# Reading an antibody interface with a bacterial monooxygenase

The target is an antibiotic biosynthesis monooxygenase from Erythrobacteraceae: MIVVIGSFRIPPSMVDVMRPVMEAMMNGSRAEEGCIEYTYALDAFDPGLVRVIEKWRDKQALEAHLRTVHIAEWRAQCSALAVSDRELTGYETKDDGFHF

The starting binder is an antibody Fv: VH: EVQLVESGGGLVQPGGSLRLSCAASGFTFSQEAMHWVRQAPGKGLEWVAYIFTLIDKTSYADSVKGRFTISADTSKNTAYLQMNSLRAEDTAVYYCARDDMYEIFAFDYWGQGTLVTVSS VL: DIQMTQSPSSLSASVGDRVTITCRASQSINMLLAWYQQKPGKAPKLLIYSASTLYSGVPSRFSGSRSGTDFTLTISSLQPEDFATYYCQQSYSPPETFGQGTKVEIK

Predicted structure:
Amino acid sequence: MIVVIGSFRIPPSMVDVMRPVMEAMMNGSRAEEGCIEYTYALDAFDPGLVRVIEKWRDKQALEAHLRTVHIAEWRAQCSALAVSDRELTGYETKDDGFHF
Amino acid sequence: EVQLVESGGGLVQPGGSLRLSCAASGFTFSQEAMHWVRQAPGKGLEWVAYIFTLIDKTSYADSVKGRFTISADTSKNTAYLQMNSLRAEDTAVYYCARDDMYEIFAFDYWGQGTLVTVSS
Amino acid sequence: DIQMTQSPSSLSASVGDRVTITCRASQSINMLLAWYQQKPGKAPKLLIYSASTLYSGVPSRFSGSRSGTDFTLTISSLQPEDFATYYCQQSYSPPETFGQGTKVEIK
């Protein structure tokens, strides 16, 4: 399993404009065959910071995600809406983890 | 500042080998893909190969498949192109390019190129 | 493999002219097309990605558009620094092929 964790910034004044754009990206990604989780979450204390959590079945699923129409549309919107400071880190897990 | 510096080009006879290096600075290999693109004298751009280091995926143009090998050493922040069984048609300037797979999905930074000449 | 057919192969224009360059993909590539500018002896520079999105620092006189598998680069008012060769490239499927290039020359 591939876990991707990271963040990006949007201008705090643009958060309401970005909500439907983020929702479209999450819905498109969650419909992909190899997507286990795809979540954008607003940081509770840092206005304009968005936390990113993704889980992919394997590396091939993650690469296929990068070539989708909905990510290409997302990239165009990010440029138009001044999204910045994107930082993502990927991890390959040895198992599905454990429940607490 | 992002920079890419190619090295290892030169004159080699047909059937010879060369190893090109692309030293990166201003970023660390993590979520980017690295590409090699060549340009024969007076000709257009030809995509050669890429490596996506996050997933260790490689791909090659048919014209070089089986002869060229792309690799990366993340500890040295350097990509490589091993070129074997070189032919006259491989004569070109070889560029390395960074592909920002997540934000842009295009080659946002290029090196200045290194010349490979394959001649008797 | 996806073929990218670029036209014209060359054109002559004057400063201030509107210049249009086209690129046709042999199959659907969605919007996964980039435009590059290259000057003699220099590496290419990214102008446009995702068919129509302007790369940071590129002048607004450059624009890109898509109609199905047909892609267009437009320079609305040609400047002296725009005399160069222009390439399209698809990134939909490896091999990530380039068009043949369009040389824009001073009339």

The site spans a helical stretch of the target carrying K59, E63, L66 and R67, the helical residues A72 and R75, and a patch around R86 and L88. Binder residues are marked HC for heavy chain or LC for light chain and numbered sequentially along each; unmarked residues belong to the target. Every structure and outcome here is computed, with nothing measured in a laboratory. Each mutant is compared with the working design, the best so far.

## The binding loops and their surroundings

HC Q31 grazes R86 and L88, LC T53 grazes A76 and S79, and LC S91 hydrogen-bonds to R67 through its backbone. Does combining HC Q31E, LC T53S and LC S91A weaken or strengthen the association? It weakens it greatly, in the prediction. No reliable pose emerges, and the old contacts do not reveal which of these modest changes is responsible.

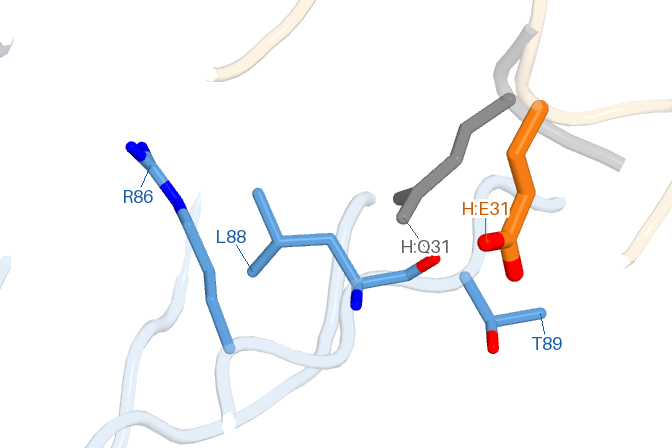
HC Q31E near R86, L88 and T89, with the old side chain gray, the new one orange and target residues blue. Throughout, dashed lines are the polar contacts of just the one model drawn; the text follows the consensus of the predictions, so the two can differ.

HC L54 brushes K59, L62 and G90. HC Y102 lies against L66 and L88, with a backbone hydrogen bond to R75, and HC F105 rests on L66, R67 and R75. Would HC L54M, Y102G and F105Y together disrupt binding? Yes, predicted binding is severely disrupted, and the pose becomes uncertain. Trading a packed ring for flexible glycine is a plausible cause, though the substitutions cannot be separated.

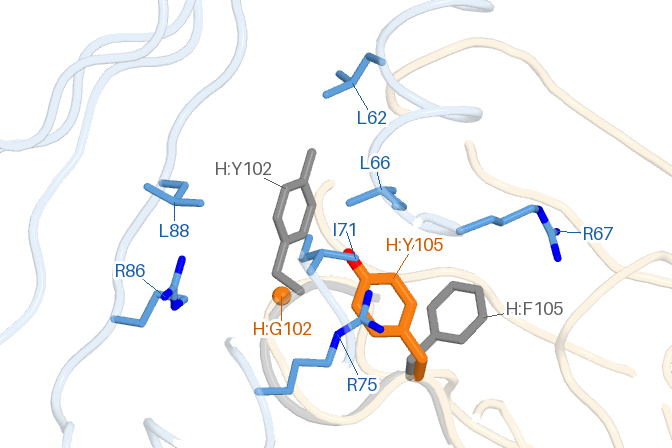
HC F105Y and Y102G near L66, R67, R75 and L88, with the mutant laid onto the earlier design's pose.

LC L32 leans on R67. Does LC L32E make the binder stickier? No, it is predicted to be less sticky, with no dependable pose. Glutamate beside arginine sounds attractive, but this position may need nonpolar surface more than charge.

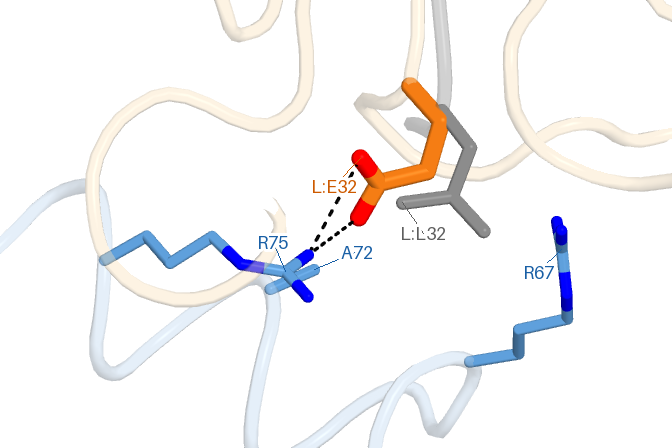
LC L32E beside R67, A72 and R75.

HC L54 only skims K59, L62 and G90. Which binds more tightly, the HC L54V mutant or the working design? Neither; they look equivalent in the model. Valine just reaches K59, and elsewhere LC Y92 loses its backbone hydrogen bond to R67. Shortening so lightly engaged a side chain apparently costs little.

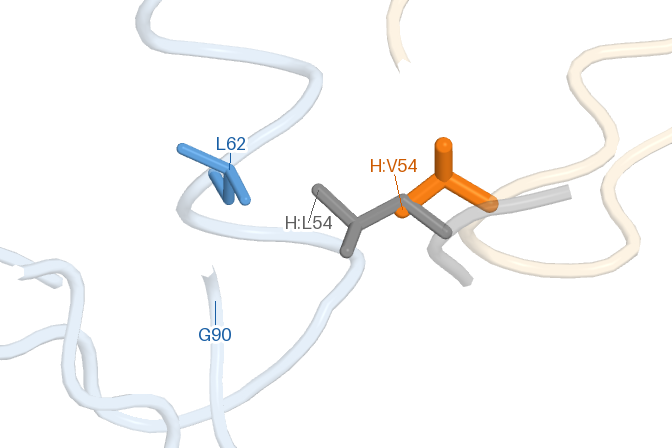
HC L54V with L62 and G90.

Next door, HC I55 packs against K59 and E63. Does the HC I55Y mutant hold on more tightly? Seemingly not; its predicted grip loosens sharply, and it cannot be placed with confidence. A long ring may not fit where the compact isoleucine sits against the helix.

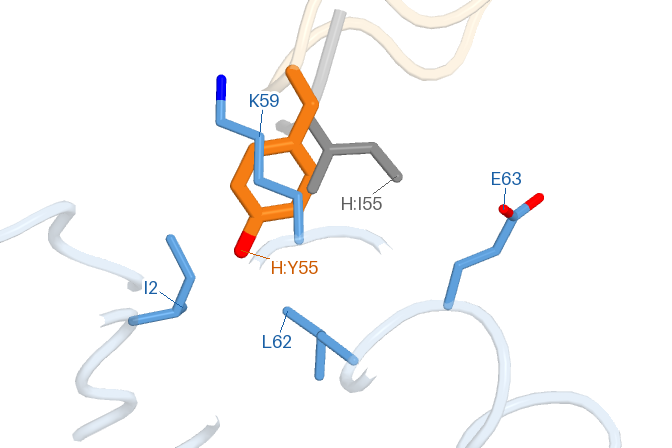
HC I55Y near K59, L62 and E63, with the mutant laid onto the earlier design's pose.

## CDR-H3 and the light-chain framework

HC E103 lies against R86. Does HC E103Q weaken or strengthen the association? It is predicted to do neither. Glutamine touches R75 and R86 only lightly. Since it keeps the size and drops the charge, the charge seems to contribute little, despite the nearby arginines.

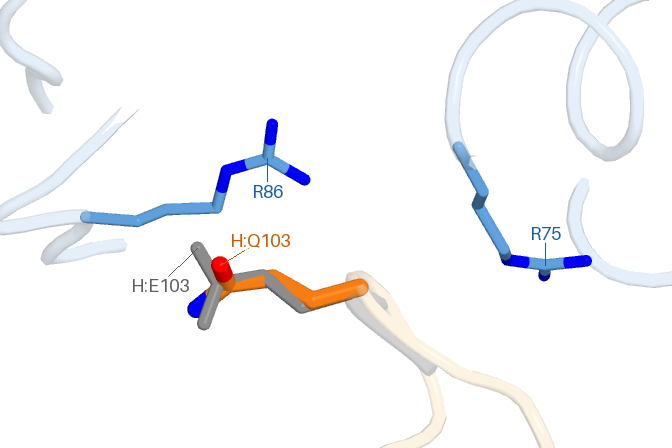
HC E103Q with R75 and R86.

HC Y102 and F105 both cover L66 and contact R75, while the framework residue LC Y49 grazes R75 and S79. Would HC Y102K, HC F105G and LC Y49L together disrupt binding? Yes, modelled binding suffers, and no clear pose remains. Three aromatic rings disappear at once, so lost packing is a likely reason, but no single substitution can be blamed.

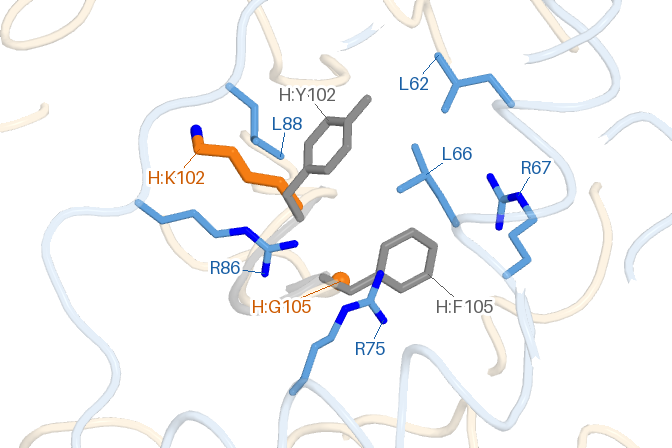
HC Y102K and F105G among L66, R67, R75 and L88.

Now take LC Y49 alone, with its faint contacts to R75 and S79. Does LC Y49N make the binder stickier? No, less sticky by prediction, and the pose is uncertain. Such slight contacts hardly explain the loss; perhaps the ring supports the neighboring binder loops.

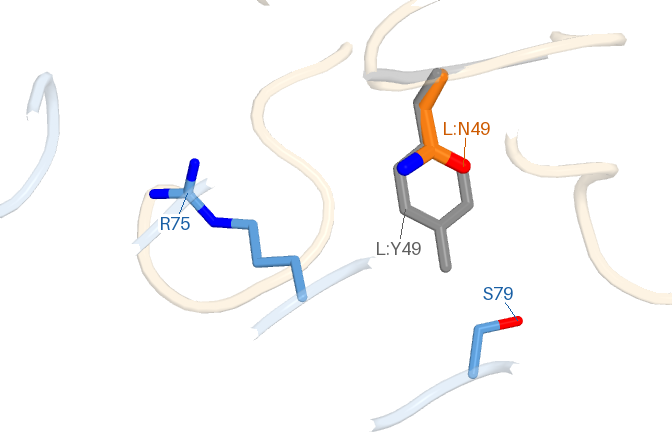
LC Y49N near R75 and S79, with the mutant laid onto the earlier design's pose.

## Around E63, R67 and R75

HC Y50 hydrogen-bonds to E63. Which binds more tightly, the HC Y50E mutant or the working design? Neither; the predictions are about level. The new glutamate sits close to the like charge of E63, which ought to be unfavorable. The contacts do not explain this tolerance, although nearby positive charges might soften the repulsion.

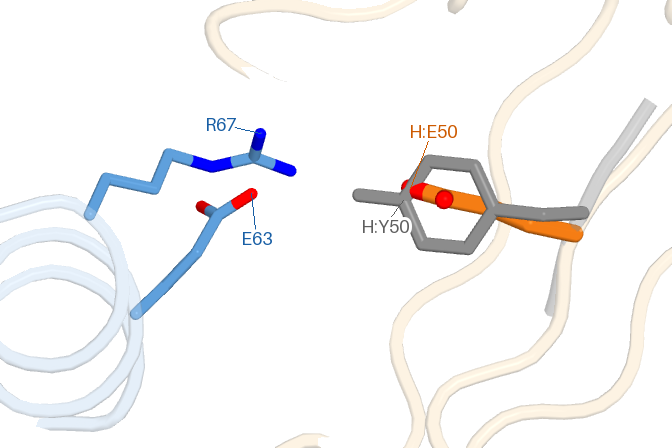
HC Y50E with E63 and R67.

Return to HC L54, lightly touching K59, L62 and G90. Does the HC L54Y mutant hold on more tightly? Seemingly not; the computed grip is far looser, with no trustworthy pose. Valine is tolerated here, so the trouble may be bulk: few contacts need not mean spare room.

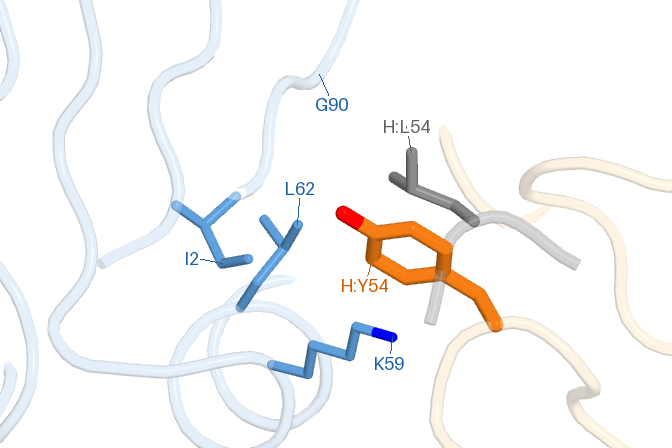
HC L54Y among I2, K59, L62 and G90.

LC E96 forms a salt bridge with R67. Does LC E96Y weaken or strengthen the association? The predicted association is much weaker, and the binder finds no convincing placement. Tyrosine cannot balance the arginine's charge, which suggests that this ion pair anchors the interface.

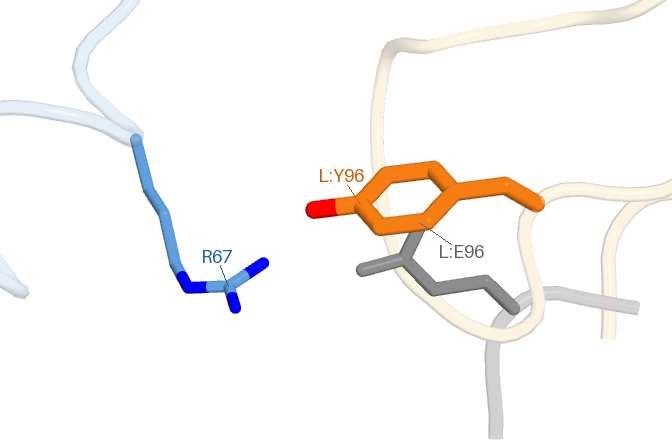
LC E96Y beside R67.

Consider again LC Y49, at the fringe of R75 and S79. Would LC Y49R disrupt binding? Yes, badly, according to the model, which settles on no pose. As with asparagine, the ring is lost, and an added positive charge near R75 may account for the greater damage.

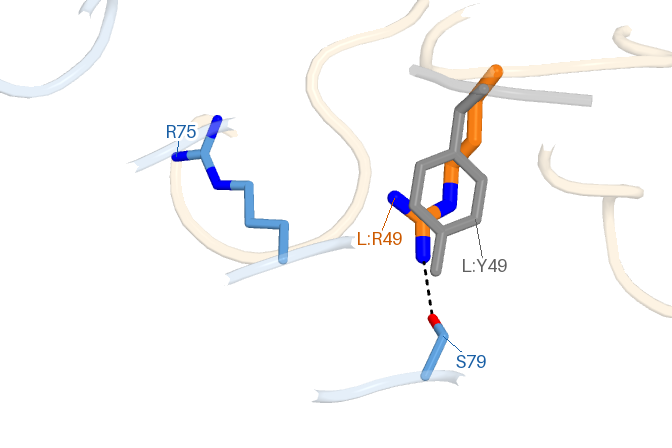
LC Y49R near R75 and S79.

## Beside L66, R86 and V69

HC I55 rests on K59 and E63, HC Y102 on L66 and L88, and LC N30 on V69. Do HC I55D, HC Y102I and LC N30M together make the binder stickier? No, it is expected to be far less sticky, and its pose is unresolved. Aspartate could repel E63, and isoleucine may not span the patch that tyrosine covers. Either could contribute, as could the methionine.

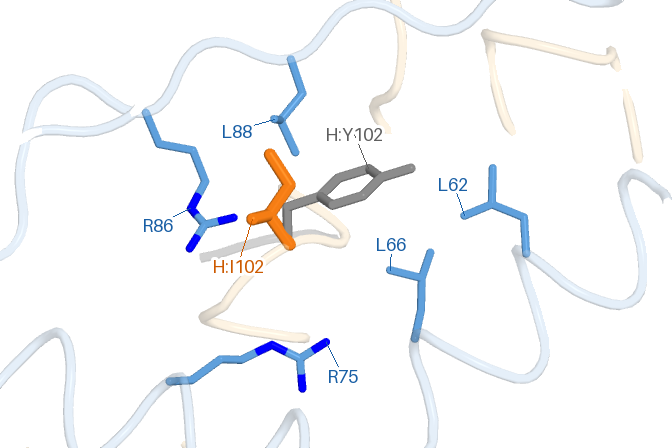
HC Y102I near L66, R75, R86 and L88, with the mutant laid onto the earlier design's pose.

HC E103 still lies against R86. Which binds more tightly, the HC E103A mutant or the working design? The mutant, by prediction, so it becomes the working design. Alanine only brushes R75 and R86. Elsewhere, HC L54 gains packing on T89 and HC Y102 gains a hydrogen bond to E54, while HC I55 loses its packing on E63. Glutamine removes the charge without benefit, so the gain probably comes from smaller size, which may let neighboring residues settle against the target.

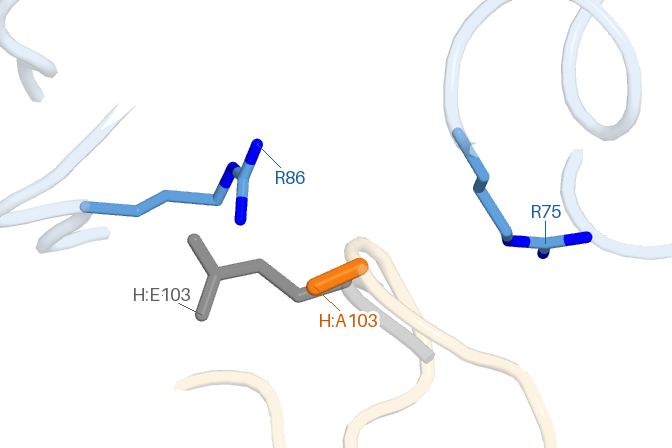
HC E103A with R75 and R86.

In this new working design, HC S30 grazes L88, LC N30 grazes R67 and V69, and LC P94 grazes R67. Does a mutant with HC S30L, LC N30D and LC P94Q hold on more tightly? Seemingly not; its modelled grip loosens greatly. The leucine makes no lasting contact, the aspartate packs on V69, and the glutamine skims E63 and R67. The salt bridge from LC E96 to R67 is lost, echoing LC E96Y. Removing the nearby proline might unsettle that loop, though it is not tested alone.

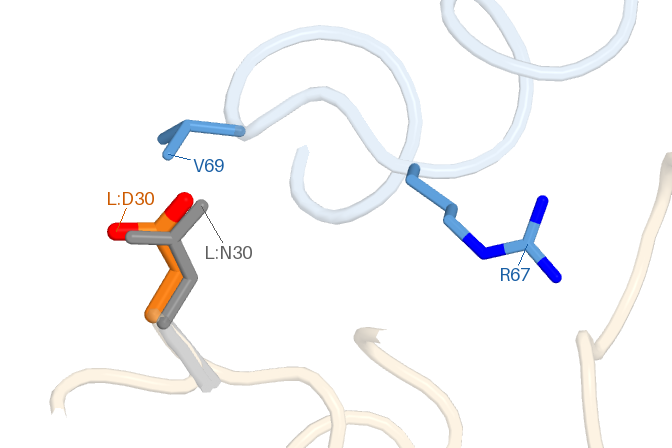
LC N30D with R67 and V69.

## Along the helix from K59 to R67

HC K57 packs against E63 and forms a salt bridge with it. Does HC K57S weaken or strengthen the association? It strengthens the predicted association and joins HC E103A in the working design. Serine hydrogen-bonds to E63. It may keep a useful polar contact while removing a flexible, positive side chain from the vicinity of K59.

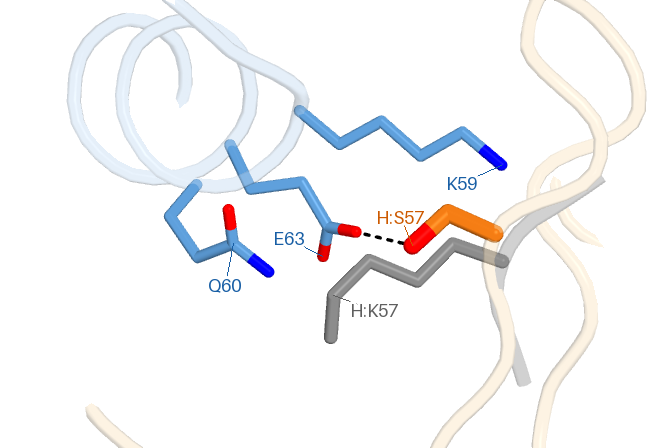
HC K57S with K59, Q60 and E63.

HC L54 now packs on V4, L88, T89 and G90. HC M101 lies on L66 with a backbone hydrogen bond to R75, and HC Y102 hydrogen-bonds to E54 while covering L66, R86 and L88. Would HC L54I, M101F and Y102T together disrupt binding? Yes, the prediction is far worse, with no credible pose. Three well-seated side chains change shape together, probably spoiling the fit around L66 and L88.

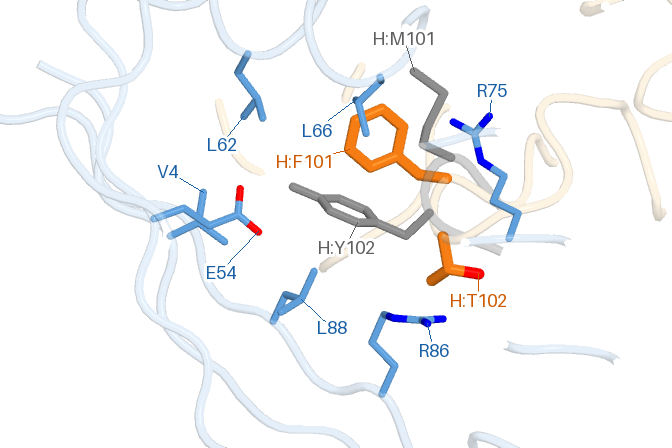
HC Y102T and M101F near E54, L66, R75 and L88, with the mutant laid onto the earlier design's pose.

HC S57 hydrogen-bonds to E63, HC F105 rests on L66, R67 and R75, and LC L32 leans on R67. Do HC S57Y, HC F105L and LC L32F together make the binder stickier? Yes, stickier in the model, and all three are kept. HC Y57 lies across K59, Q60 and E63. HC L105 retains R67 and R75 but gives up L66, while LC F32 covers R67, T68 and A72. Elsewhere, HC Q31 gains a hydrogen bond to the backbone of L88, and LC P94 packs on R67. Broader coverage of the helical surface plausibly explains the gain, but the credit belongs to the combination.

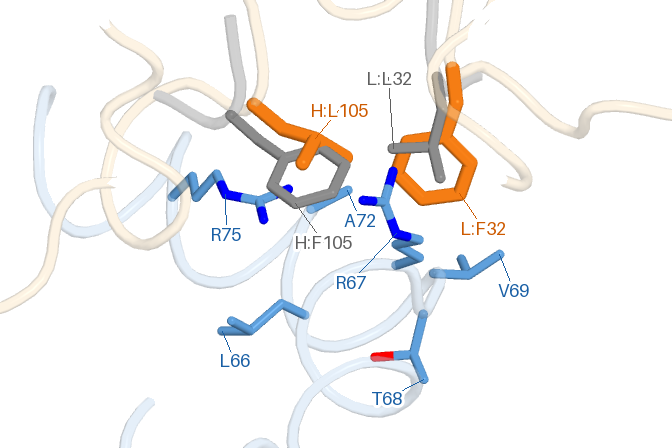
HC F105L and LC L32F among L66, R67, T68, A72 and R75.

## What this target asks of a binder

The best design carries HC K57Y, E103A and F105L, plus LC L32F. Its predicted binding is far better than that of the start, and its interface is modelled with confidence.

Its sequence is: VH: EVQLVESGGGLVQPGGSLRLSCAASGFTFSQEAMHWVRQAPGKGLEWVAYIFTLIDYTSYADSVKGRFTISADTSKNTAYLQMNSLRAEDTAVYYCARDDMYAILAFDYWGQGTLVTVSS VL: DIQMTQSPSSLSASVGDRVTITCRASQSINMFLAWYQQKPGKAPKLLIYSASTLYSGVPSRFSGSRSGTDFTLTISSLQPEDFATYYCQQSYSPPETFGQGTKVEIK

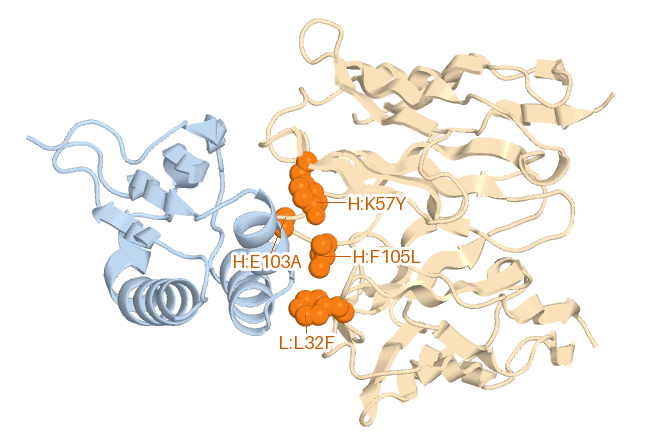
The final complex, with the target pale blue, the binder pale orange and side chains that differ from the start as orange spheres.

The predictions favor surrounding R67 with an acidic partner at LC 96, a backbone hydrogen bond from LC S91, and nonpolar packing from LC F32, LC P94 and HC L105. They favor covering L66 with HC F52, M101 and Y102. That tyrosine also reaches R86 and L88, and every mutant replacing it fares worse, although always alongside other substitutions.

Beside R86, the predictions prefer a small side chain at HC 103. Along the K59 helix, they favor compact aliphatic residues at HC 54 and 55 and an uncharged one at HC 57: serine helps alone, and tyrosine does well in combination.

They argue against tyrosine at HC 54 or 55, glutamate at LC 32, replacing the ring of LC Y49, and breaking the salt bridge to R67. Charge pairing has to be judged position by position, since the modelled interface appears to depend on that bridge yet improves when the one to E63 gives way to a hydrogen bond.